User: How does this antibody Fv sit on its target, a HypC/HybG/HupF family hydrogenase formation chaperone from an unclassified Cellulomonas?

Target: MCLGEVGRVVELRRGGWARVHTADRTVAVSLVTLDAPVEVGDWVVMHAGFALDRLSVAEAQDALALRAGLSPAATAAPRTPLEGSA

Starting design: VH: QVQLQQSAAELARPGASVKMSCKASGYTSTSSAIHWVKQRPGQGLEWIGYIVPADGFSEYNQNFKDKTTLTADKSSSTAYMQLNSLTSEDSAVYYCARASVETGFEYWGQGTLVTVSA VL: DIVLTQSPASLAVSLGQRATISCRASESVSYLGEEFRNWFQQTPGQPPKLLIYGASNLASGVPARFSGSGSGTDFSLNIHPMEEDDTAMYFCQQFSDSSDTFGGGTKLEIK

Computed backbone of the complex, before any changes:
């Protein structure tokens, strides 16, 4: 299951583009994959430069909490179980 | 019909702070970012950062992160920029500009001149 | 950050001739058929004025003698024919990454 990266739309651009702020950076994202209009302040899940879905504030908060548990250090922890099984 | 009205010129001493304003009128959306741009006399344009008045989110050019503070009052459609610890290098005209979805920086304020003099 | 290098720094063009101003980006400013770049004109004592947005779109009220061209890392502003009112500073801009950056500017004047 790919969770994608969660961010907040901070600026809309022409051509269905937006500037989206993640936890540690701001990136350009295409909104063309969404079938509903997006406004500044909306939350999105994105992958490979595209917005995959729009999130409610509550959904975004939940998704951010989950991603805090999947940080690079937390992701490295699953290697320990794999090593244990080898 | 969007207009950006900036506050009056400032004369300040080194080490002081100044706070300038940029008030939007004719505005139909509170969601557009207000960008700030520095221009020293006879020089080019330097992007400082932006603020989104609707939620107060801001982002800074790294070179200005310790120099500037961006704030906004969405009830009055006014963005503010504070310059801290002024030096002669801060003497410049400071512009605000509204980002338009279709065209980018279409609307500019008239500029606020800051003069830092010992 | 993407660095924009404008050339020339200064240009004098005879009335009626073509002026060409170039901008080079340190990384591509084109993505998925969209150009994340603009051109501005600035006369002394005035704020910048948007001329060209994206690839070659004229801003409101800009005459057709202004045009934009190029893609990727290299793009240009063309003015033909040159008129007296075109004496100004010209700046390129990019916004394809997390920051906006401007070129160093080109002073254009009548020869």
């Amino acid at each position: 299951m790919c969770l994608g990266e969660v961010g907040r739309v901070v600026e809309l651009r022409r051509g269905g583009w937006a500037r989206v702020h993640t936890a540690d950076r701001t990136v350009a994202v295409s909104l063309v994959t969404l079938d509903a209009p997006v406004e500044v302040g909306d939350w999105v899940v994105m992958h490979a430069g595209f917005a995959l879905d729009r999130l409610s504030v509550a959904e975004a908060q939940d998704a951010l909490a989950l991603r805090a548990g999947l940080s690079p250090a937390a992701t490295a922890a699953p290697r320990t179980p794999l090593e244990g099984s080898a | 019909q969007v207009q950006l009205q900036q506050s009056a010129a400032e004369l300040a001493r080194p080490g002081a702070s100044v706070k300038m304003s940029c008030k939007a009128s004719g505005y139909t959306s509170t969601s557009s970012a207000i960008h700030w741009v520095k221009q020293r006399p006879g020089q080019g344009l330097e992007w400082i950062g932006y603020i989104v008045p609707a939620d107060g989110f801001s982002e800074y050019n790294q070179n200005f992160k310790d120099k500037t503070t961006l704030t906004a009052d969405k009830s009055s459609s006014t963005a503010y920029m504070q310059l801290n610890s002024l030096t002669s290098e801060d003497s410049a005209v400071y512009y605000c500009a509204r980002a338009s979805v279709e065209t980018g920086f279409e609307y500019w304020g008239q500029g606020t001149l800051v003069t830092v003099s010992a | 950050d993407i660095v924009l290098t404008q050339s020339p720094a200064s240009l004098a063009v005879s009335l009626g001739q073509r002026a060409t101003i170039s901008c080079r980006a340190s990384e591509s400013v084109s993505y998925l058929g969209e150009e994340f770049r603009n051109w501005f004109q600035q006369t002394p004592g005035q704020p910048p004025k948007l001329l060209i947005y994206g690839a070659s779109n004229l801003a409101s009220g800009v005459p057709a003698r202004f045009s934009g061209s190029g893609s990727g890392t290299d793009f240009s502003l063309n003015i033909h024919p040159m008129e007296e009112d075109d004496t100004a500073m010209y700046f390129c801009q990019q916004f394809s990454d997390s920051s906006d950056t401007f070129g160093g500017g080109t002073k254009l004047e009548i020869k």

Reply: It lies across an arginine-rich set of strands. Heavy-chain loops meet target R8, V10 through R14, H21, T26 and V40, while the light chain surrounds target W17 and forms salt bridges with R14 and R19. All structures and outcomes here are computed, not measured. Numbering runs sequentially along each chain, following no antibody scheme. Each candidate is built on and compared with the baseline, the best design so far.

User: Heavy-chain Y50 rests against target V10. What happens with Y to G at position 50?

Reply: The candidate is a poorer predicted binder and is dropped. It has no reliable pose, but glycine removes the whole side chain, probably leaving a gap and loosening the backbone.

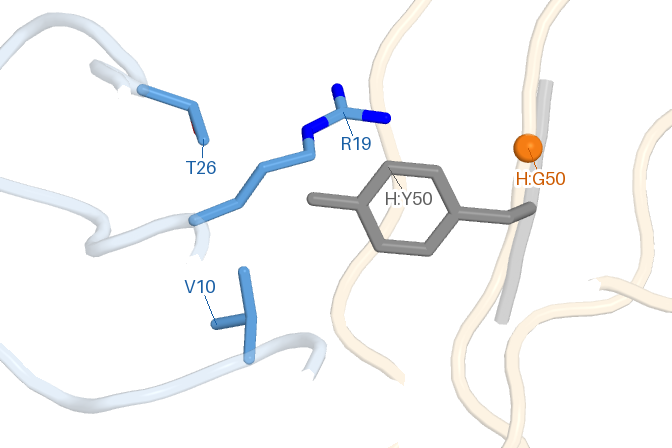
Heavy-chain Y to G at position 50, with the old side chain gray, the replacement orange, and target V10, R19 and T26 blue. Here and below, any dashes link polar atoms that lie close in one sampled model; the description keeps to bonds found in a majority of the models.

User: Light-chain E34 pairs with target R14 and, like light-chain F36, touches target W17. What about E to Y at position 34 with F to L at position 36?

Reply: That makes a far poorer predicted binder, so the baseline stands. The complex cannot be modelled confidently. Losing a charge or reshaping the surface against W17 could matter, but the effects cannot be separated.

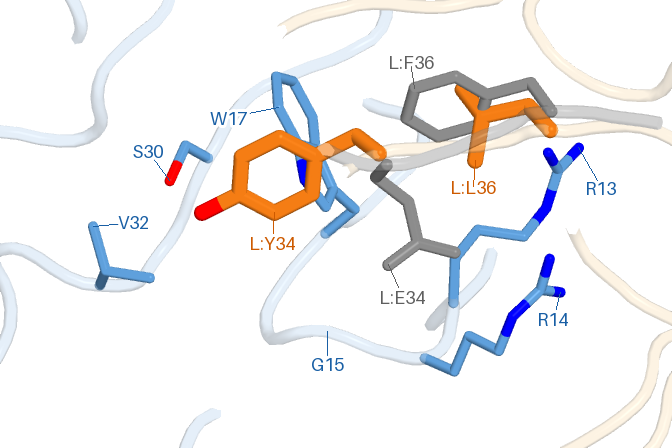
Light-chain E to Y at position 34 and F to L at position 36, overlaid on the earlier pose near target R13, R14 and W17.

User: Light-chain F36 touches target W17, and light-chain D100 forms a salt bridge with target R19. How do F to H at position 36 and D to R at position 100 fare together?

Reply: This candidate is a much poorer predicted binder, lacks a dependable pose and is discarded. Arginine facing R19 plausibly causes repulsion, though the more polar histidine may share the blame.

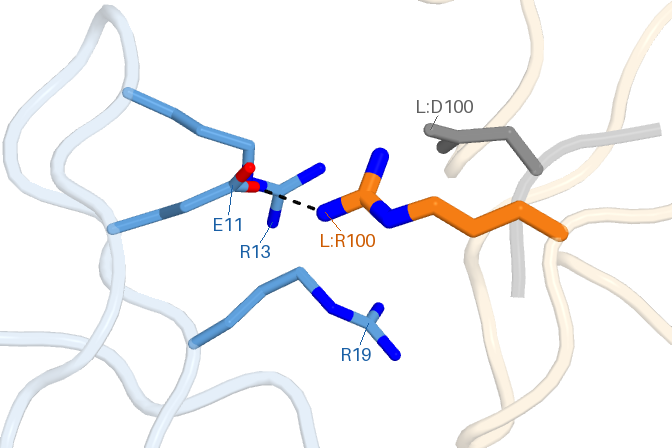
Light-chain D to R at position 100, with target E11, R13 and R19.

User: And light-chain E to K at position 34 alone, where the glutamate meets target R14 and W17?

Reply: A far poorer predicted binder results, leaving the baseline in place. No trustworthy pose emerges, but a positive charge beside R14 is a likely cause.

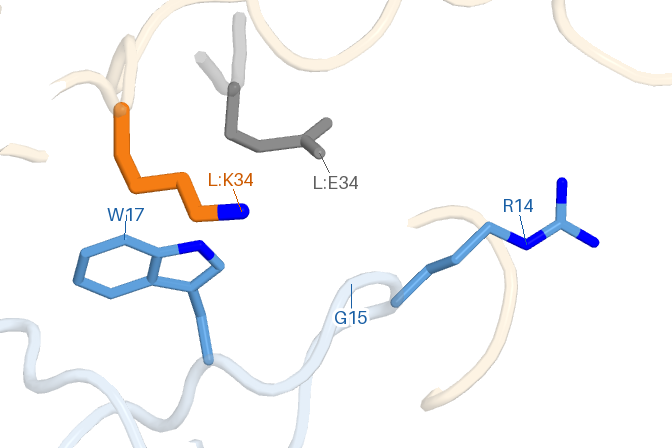
Light-chain E to K at position 34, with target R14, G15 and W17.

User: Light-chain S98 sits against target T26. What does S to W at position 98 do?

Reply: It gives a comparable predicted binder and is not kept. The pose shifts, and tryptophan touches target A28 and makes a backbone hydrogen bond to R19. Heavy-chain Y50 leaves target V10 and light-chain E34 leaves target W17, so gains and losses may cancel.

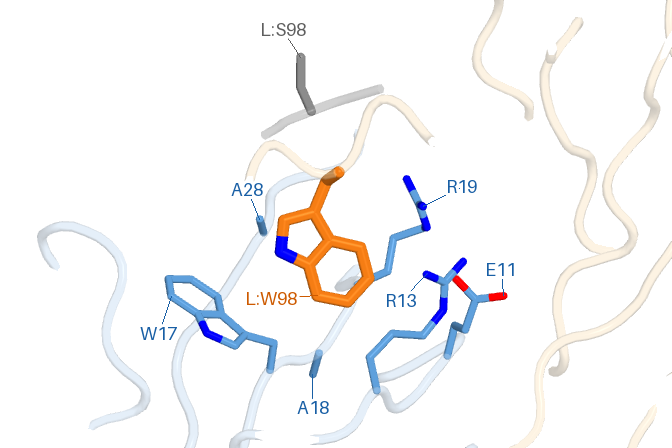
Light-chain S to W at position 98 near target W17, R19 and A28, with the old binder overlaid on the new pose.

User: Heavy-chain V101 contacts target L12 and R13 and bonds backbone to backbone with R14, which heavy-chain E102 only grazes. What of V to S at position 101 with E to Q at position 102?

Reply: The candidate is neither a better nor a poorer predicted binder, so the baseline stays. Serine loses R13 but keeps L12 and the backbone bond, which needs no particular side chain and may explain the tolerance. Glutamine still grazes R14.

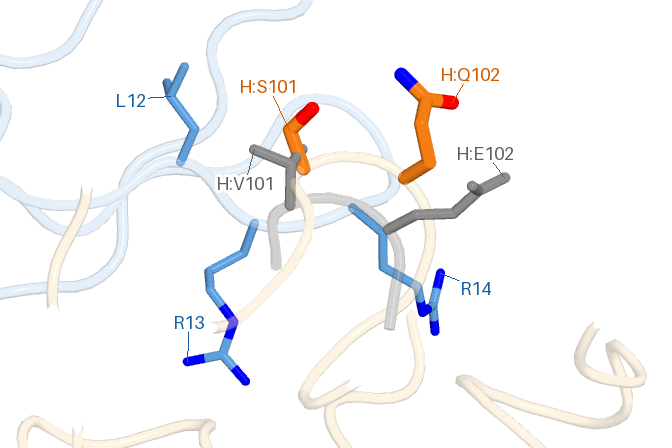
Heavy-chain V to S at position 101 and E to Q at position 102, with target L12, R13 and R14.

User: Heavy-chain A54 has no consistent target contact. What follows from A to L at position 54?

Reply: This is a better predicted binder and becomes the baseline. Leucine just brushes target V40. Elsewhere, light-chain S99 gains a backbone hydrogen bond to target R19, and heavy-chain Y50 loses target V10. These contacts do not clearly explain the gain.

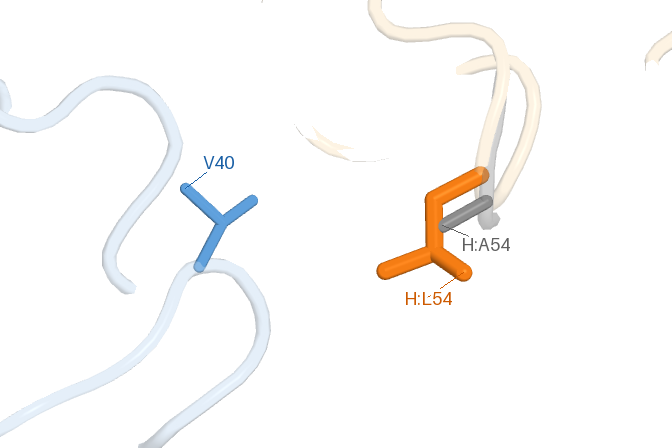
Heavy-chain A to L at position 54, with target V40.

User: Light-chain F36 lies against target W17, and light-chain framework Y53 now skims target R14. What about F to W at position 36 with Y to V at position 53?

Reply: Together they make a poorer predicted binder and are set aside. With no reliable pose, either crowding by tryptophan or loss of the tyrosine ring could be responsible.

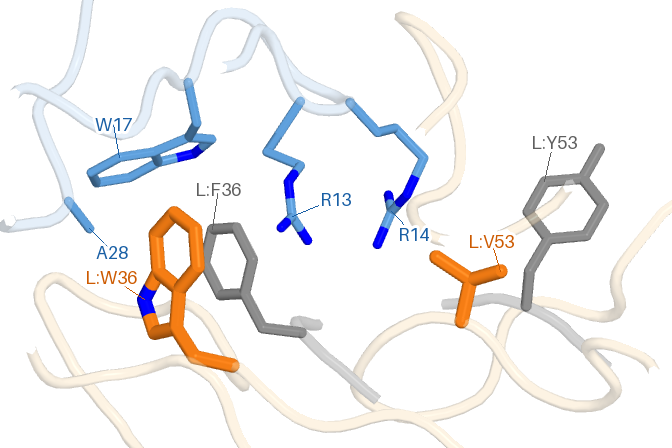
Light-chain F to W at position 36 and Y to V at position 53, with target R13, R14 and W17.

User: Light-chain Y31 also leans on target W17. How does Y to D at position 31 fare?

Reply: As a predicted binder it is about level, and the baseline holds. Aspartate makes no steady contact, and light-chain E34 loses its bridge to target R14. New contacts may compensate: light-chain S96 bonds with target R19, and light-chain D97 meets target V27 and A28.

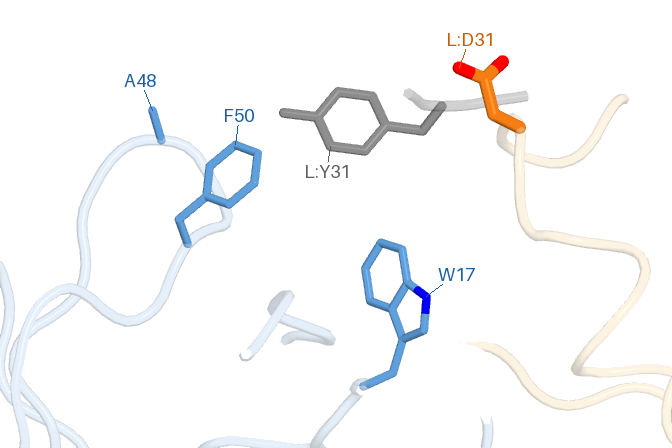
Light-chain Y to D at position 31, with target W17, A48 and F50.

User: Light-chain S96 barely reaches target R13 and A28. What about S to T at position 96?

Reply: The result is a similar predicted binder, not carried forward. Threonine only grazes A28. Light-chain S98 gains a backbone bond with target T26 while light-chain S99 loses its bond to target R19, apparently an even trade.

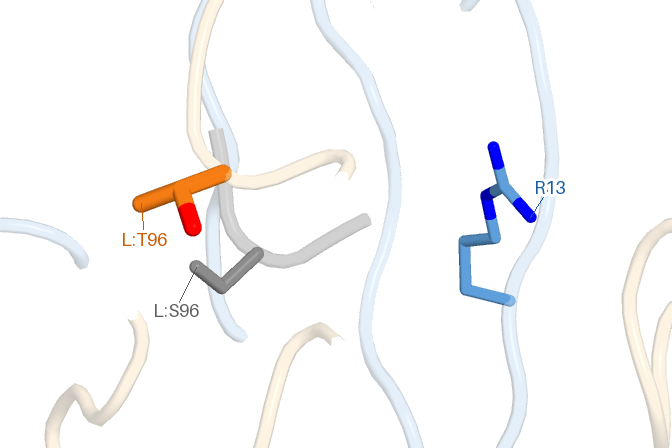
Light-chain S to T at position 96, with target R13.

User: What does light-chain F to M at position 36 do, where the ring meets target W17?

Reply: It yields an essentially equal predicted binder, so phenylalanine stays. Methionine also rests on W17, suggesting that a flexible hydrophobic side chain can stand in for the ring.

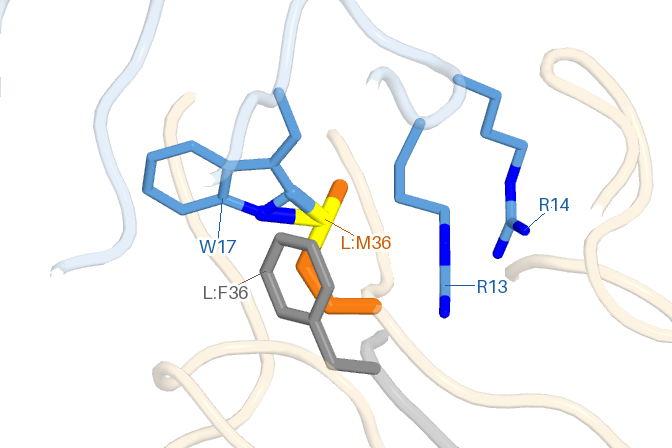
Light-chain F to M at position 36, with target R13, R14 and W17.

User: Heavy-chain S31 touches target V40. What happens with S to K at position 31?

Reply: The replacement gives a better predicted binder, which becomes the baseline. Lysine keeps the V40 contact and adds a salt bridge with target E39. Its length and charge probably suit this acidic spot.

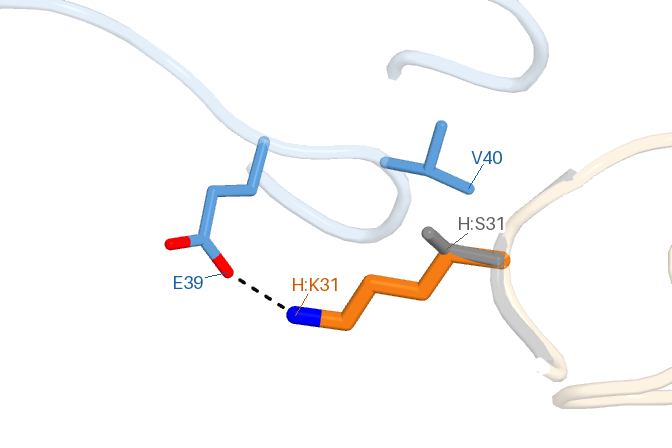
Heavy-chain S to K at position 31, with target E39 and V40.

User: Heavy-chain D55 forms a salt bridge with target R8. What about D to E at position 55?

Reply: That is a poorer predicted binder, so aspartate remains. The bridge survives, but heavy-chain E102 loses a backbone hydrogen bond to target R14. The longer side chain may nudge the binder out of position.

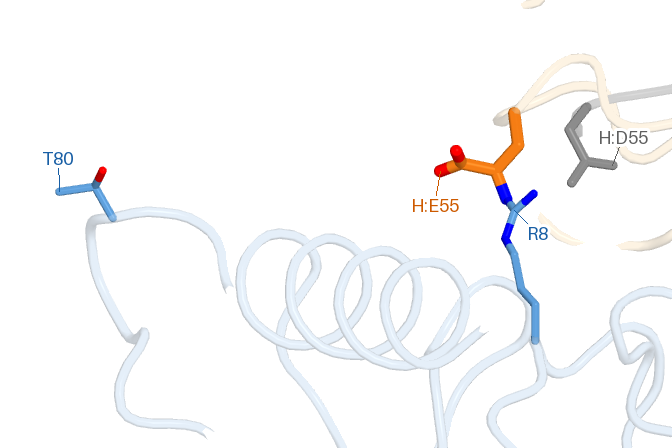
Heavy-chain D to E at position 55, with target R8 and T80.

User: Heavy-chain E59 hydrogen-bonds to target T26. How does E to N at position 59 compare?

Reply: It comes out a poorer predicted binder and is dropped. Asparagine keeps that bond and touches target H21. Heavy-chain A33, H35 and Y50 gain contacts, while light-chain S98 leaves T26. The contacts do not explain the decline, though losing negative charge near a basic surface might.

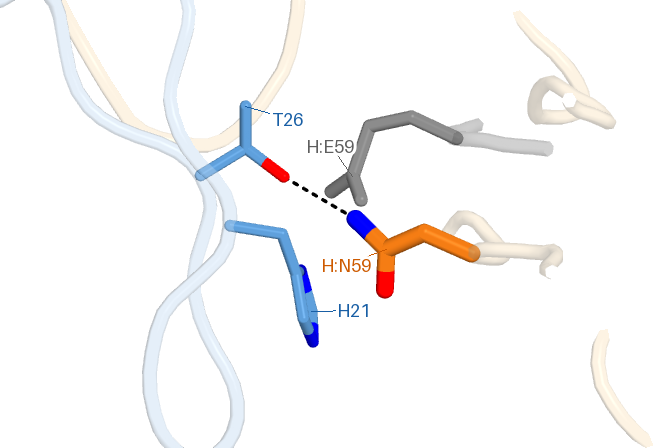
Heavy-chain E to N at position 59, with target H21 and T26.

User: Heavy-chain G104 has no stable target contact, and light-chain D97 makes a backbone hydrogen bond to target R19. What about heavy-chain G to D at position 104 with light-chain D to G at position 97?

Reply: The pair makes a better predicted binder, and both enter the baseline. Heavy-chain D104 forms a salt bridge with target R13, and light-chain G97 keeps the backbone bond. Heavy-chain A99 now meets R13, while heavy-chain Y50 and light-chain F95 meet R19. Heavy-chain V101 and E102 lose their backbone bonds to target R14, and light-chain S98 leaves target T26. Closer engagement of R13 and R19 plausibly outweighs those losses, but neither replacement can be credited alone.

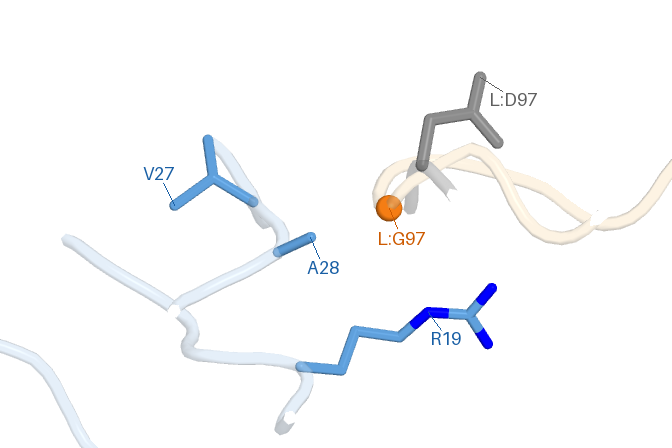
Light-chain D to G at position 97, with target R19, V27 and A28.

User: Heavy-chain F105 lies against target R13. What does F to Q at position 105 do?

Reply: It produces a poorer predicted binder and is not kept. Glutamine makes a backbone hydrogen bond to target R14, but R13 loses its contact with heavy-chain A99 and its bridge to heavy-chain D104. The ring probably helps hold that arginine in place.

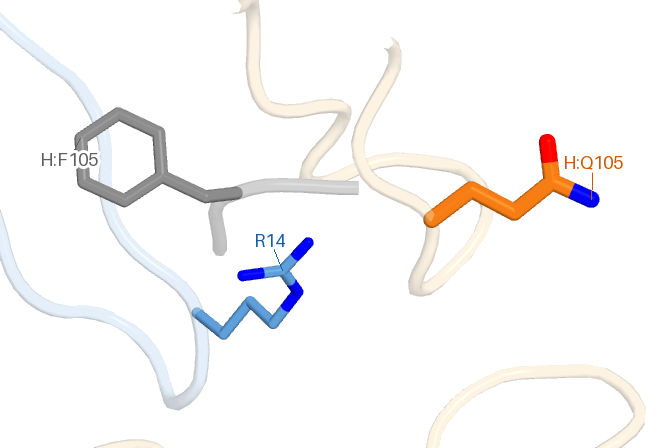
Heavy-chain F to Q at position 105 near target R14, with the old binder overlaid on the new pose.

User: Which design is best overall?

Reply: It carries heavy-chain S to K at position 31, A to L at position 54 and G to D at position 104, plus light-chain D to G at position 97. It is a far better predicted binder than the starting design, with an interface modelled at moderate confidence.

Final design: VH: QVQLQQSAAELARPGASVKMSCKASGYTSTKSAIHWVKQRPGQGLEWIGYIVPLDGFSEYNQNFKDKTTLTADKSSSTAYMQLNSLTSEDSAVYYCARASVETDFEYWGQGTLVTVSA VL: DIVLTQSPASLAVSLGQRATISCRASESVSYLGEEFRNWFQQTPGQPPKLLIYGASNLASGVPARFSGSGSGTDFSLNIHPMEEDDTAMYFCQQFSGSSDTFGGGTKLEIK

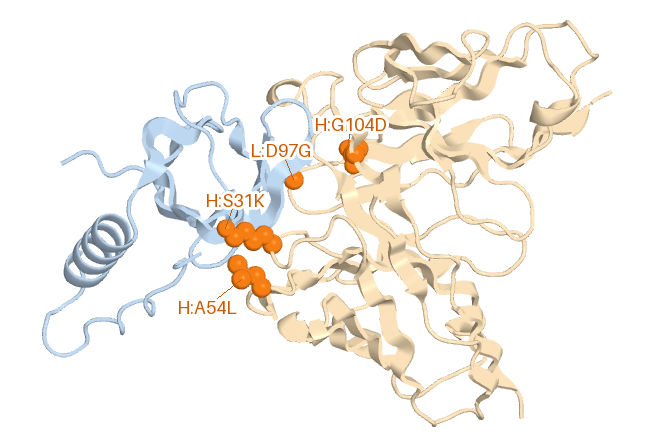
The final complex, with the target pale blue, the binder pale orange and side chains that differ from the start as orange spheres.

User: What does this target want from a binder?

Reply: The predictions favor acids and rings around its arginines. Heavy-chain D55 pairs with target R8, heavy-chain D104 and F105 hold target R13, and light-chain D100 bridges target R13 and R19, with heavy-chain Y50 and light-chain F95 against R19. They also favor lysine at heavy-chain 31 beside target E39, glutamate at heavy-chain 59 by target T26 and, for unclear reasons, leucine at heavy-chain 54. Against target W17, light-chain 36 accepts phenylalanine or methionine, while light-chain 31, 96 and 98 tolerate the replacements tried.

The predictions argue against positive charge at light-chain 34 and probably light-chain 100, removing the rings at heavy-chain 50 or 105, and lengthening the acid at heavy-chain 55.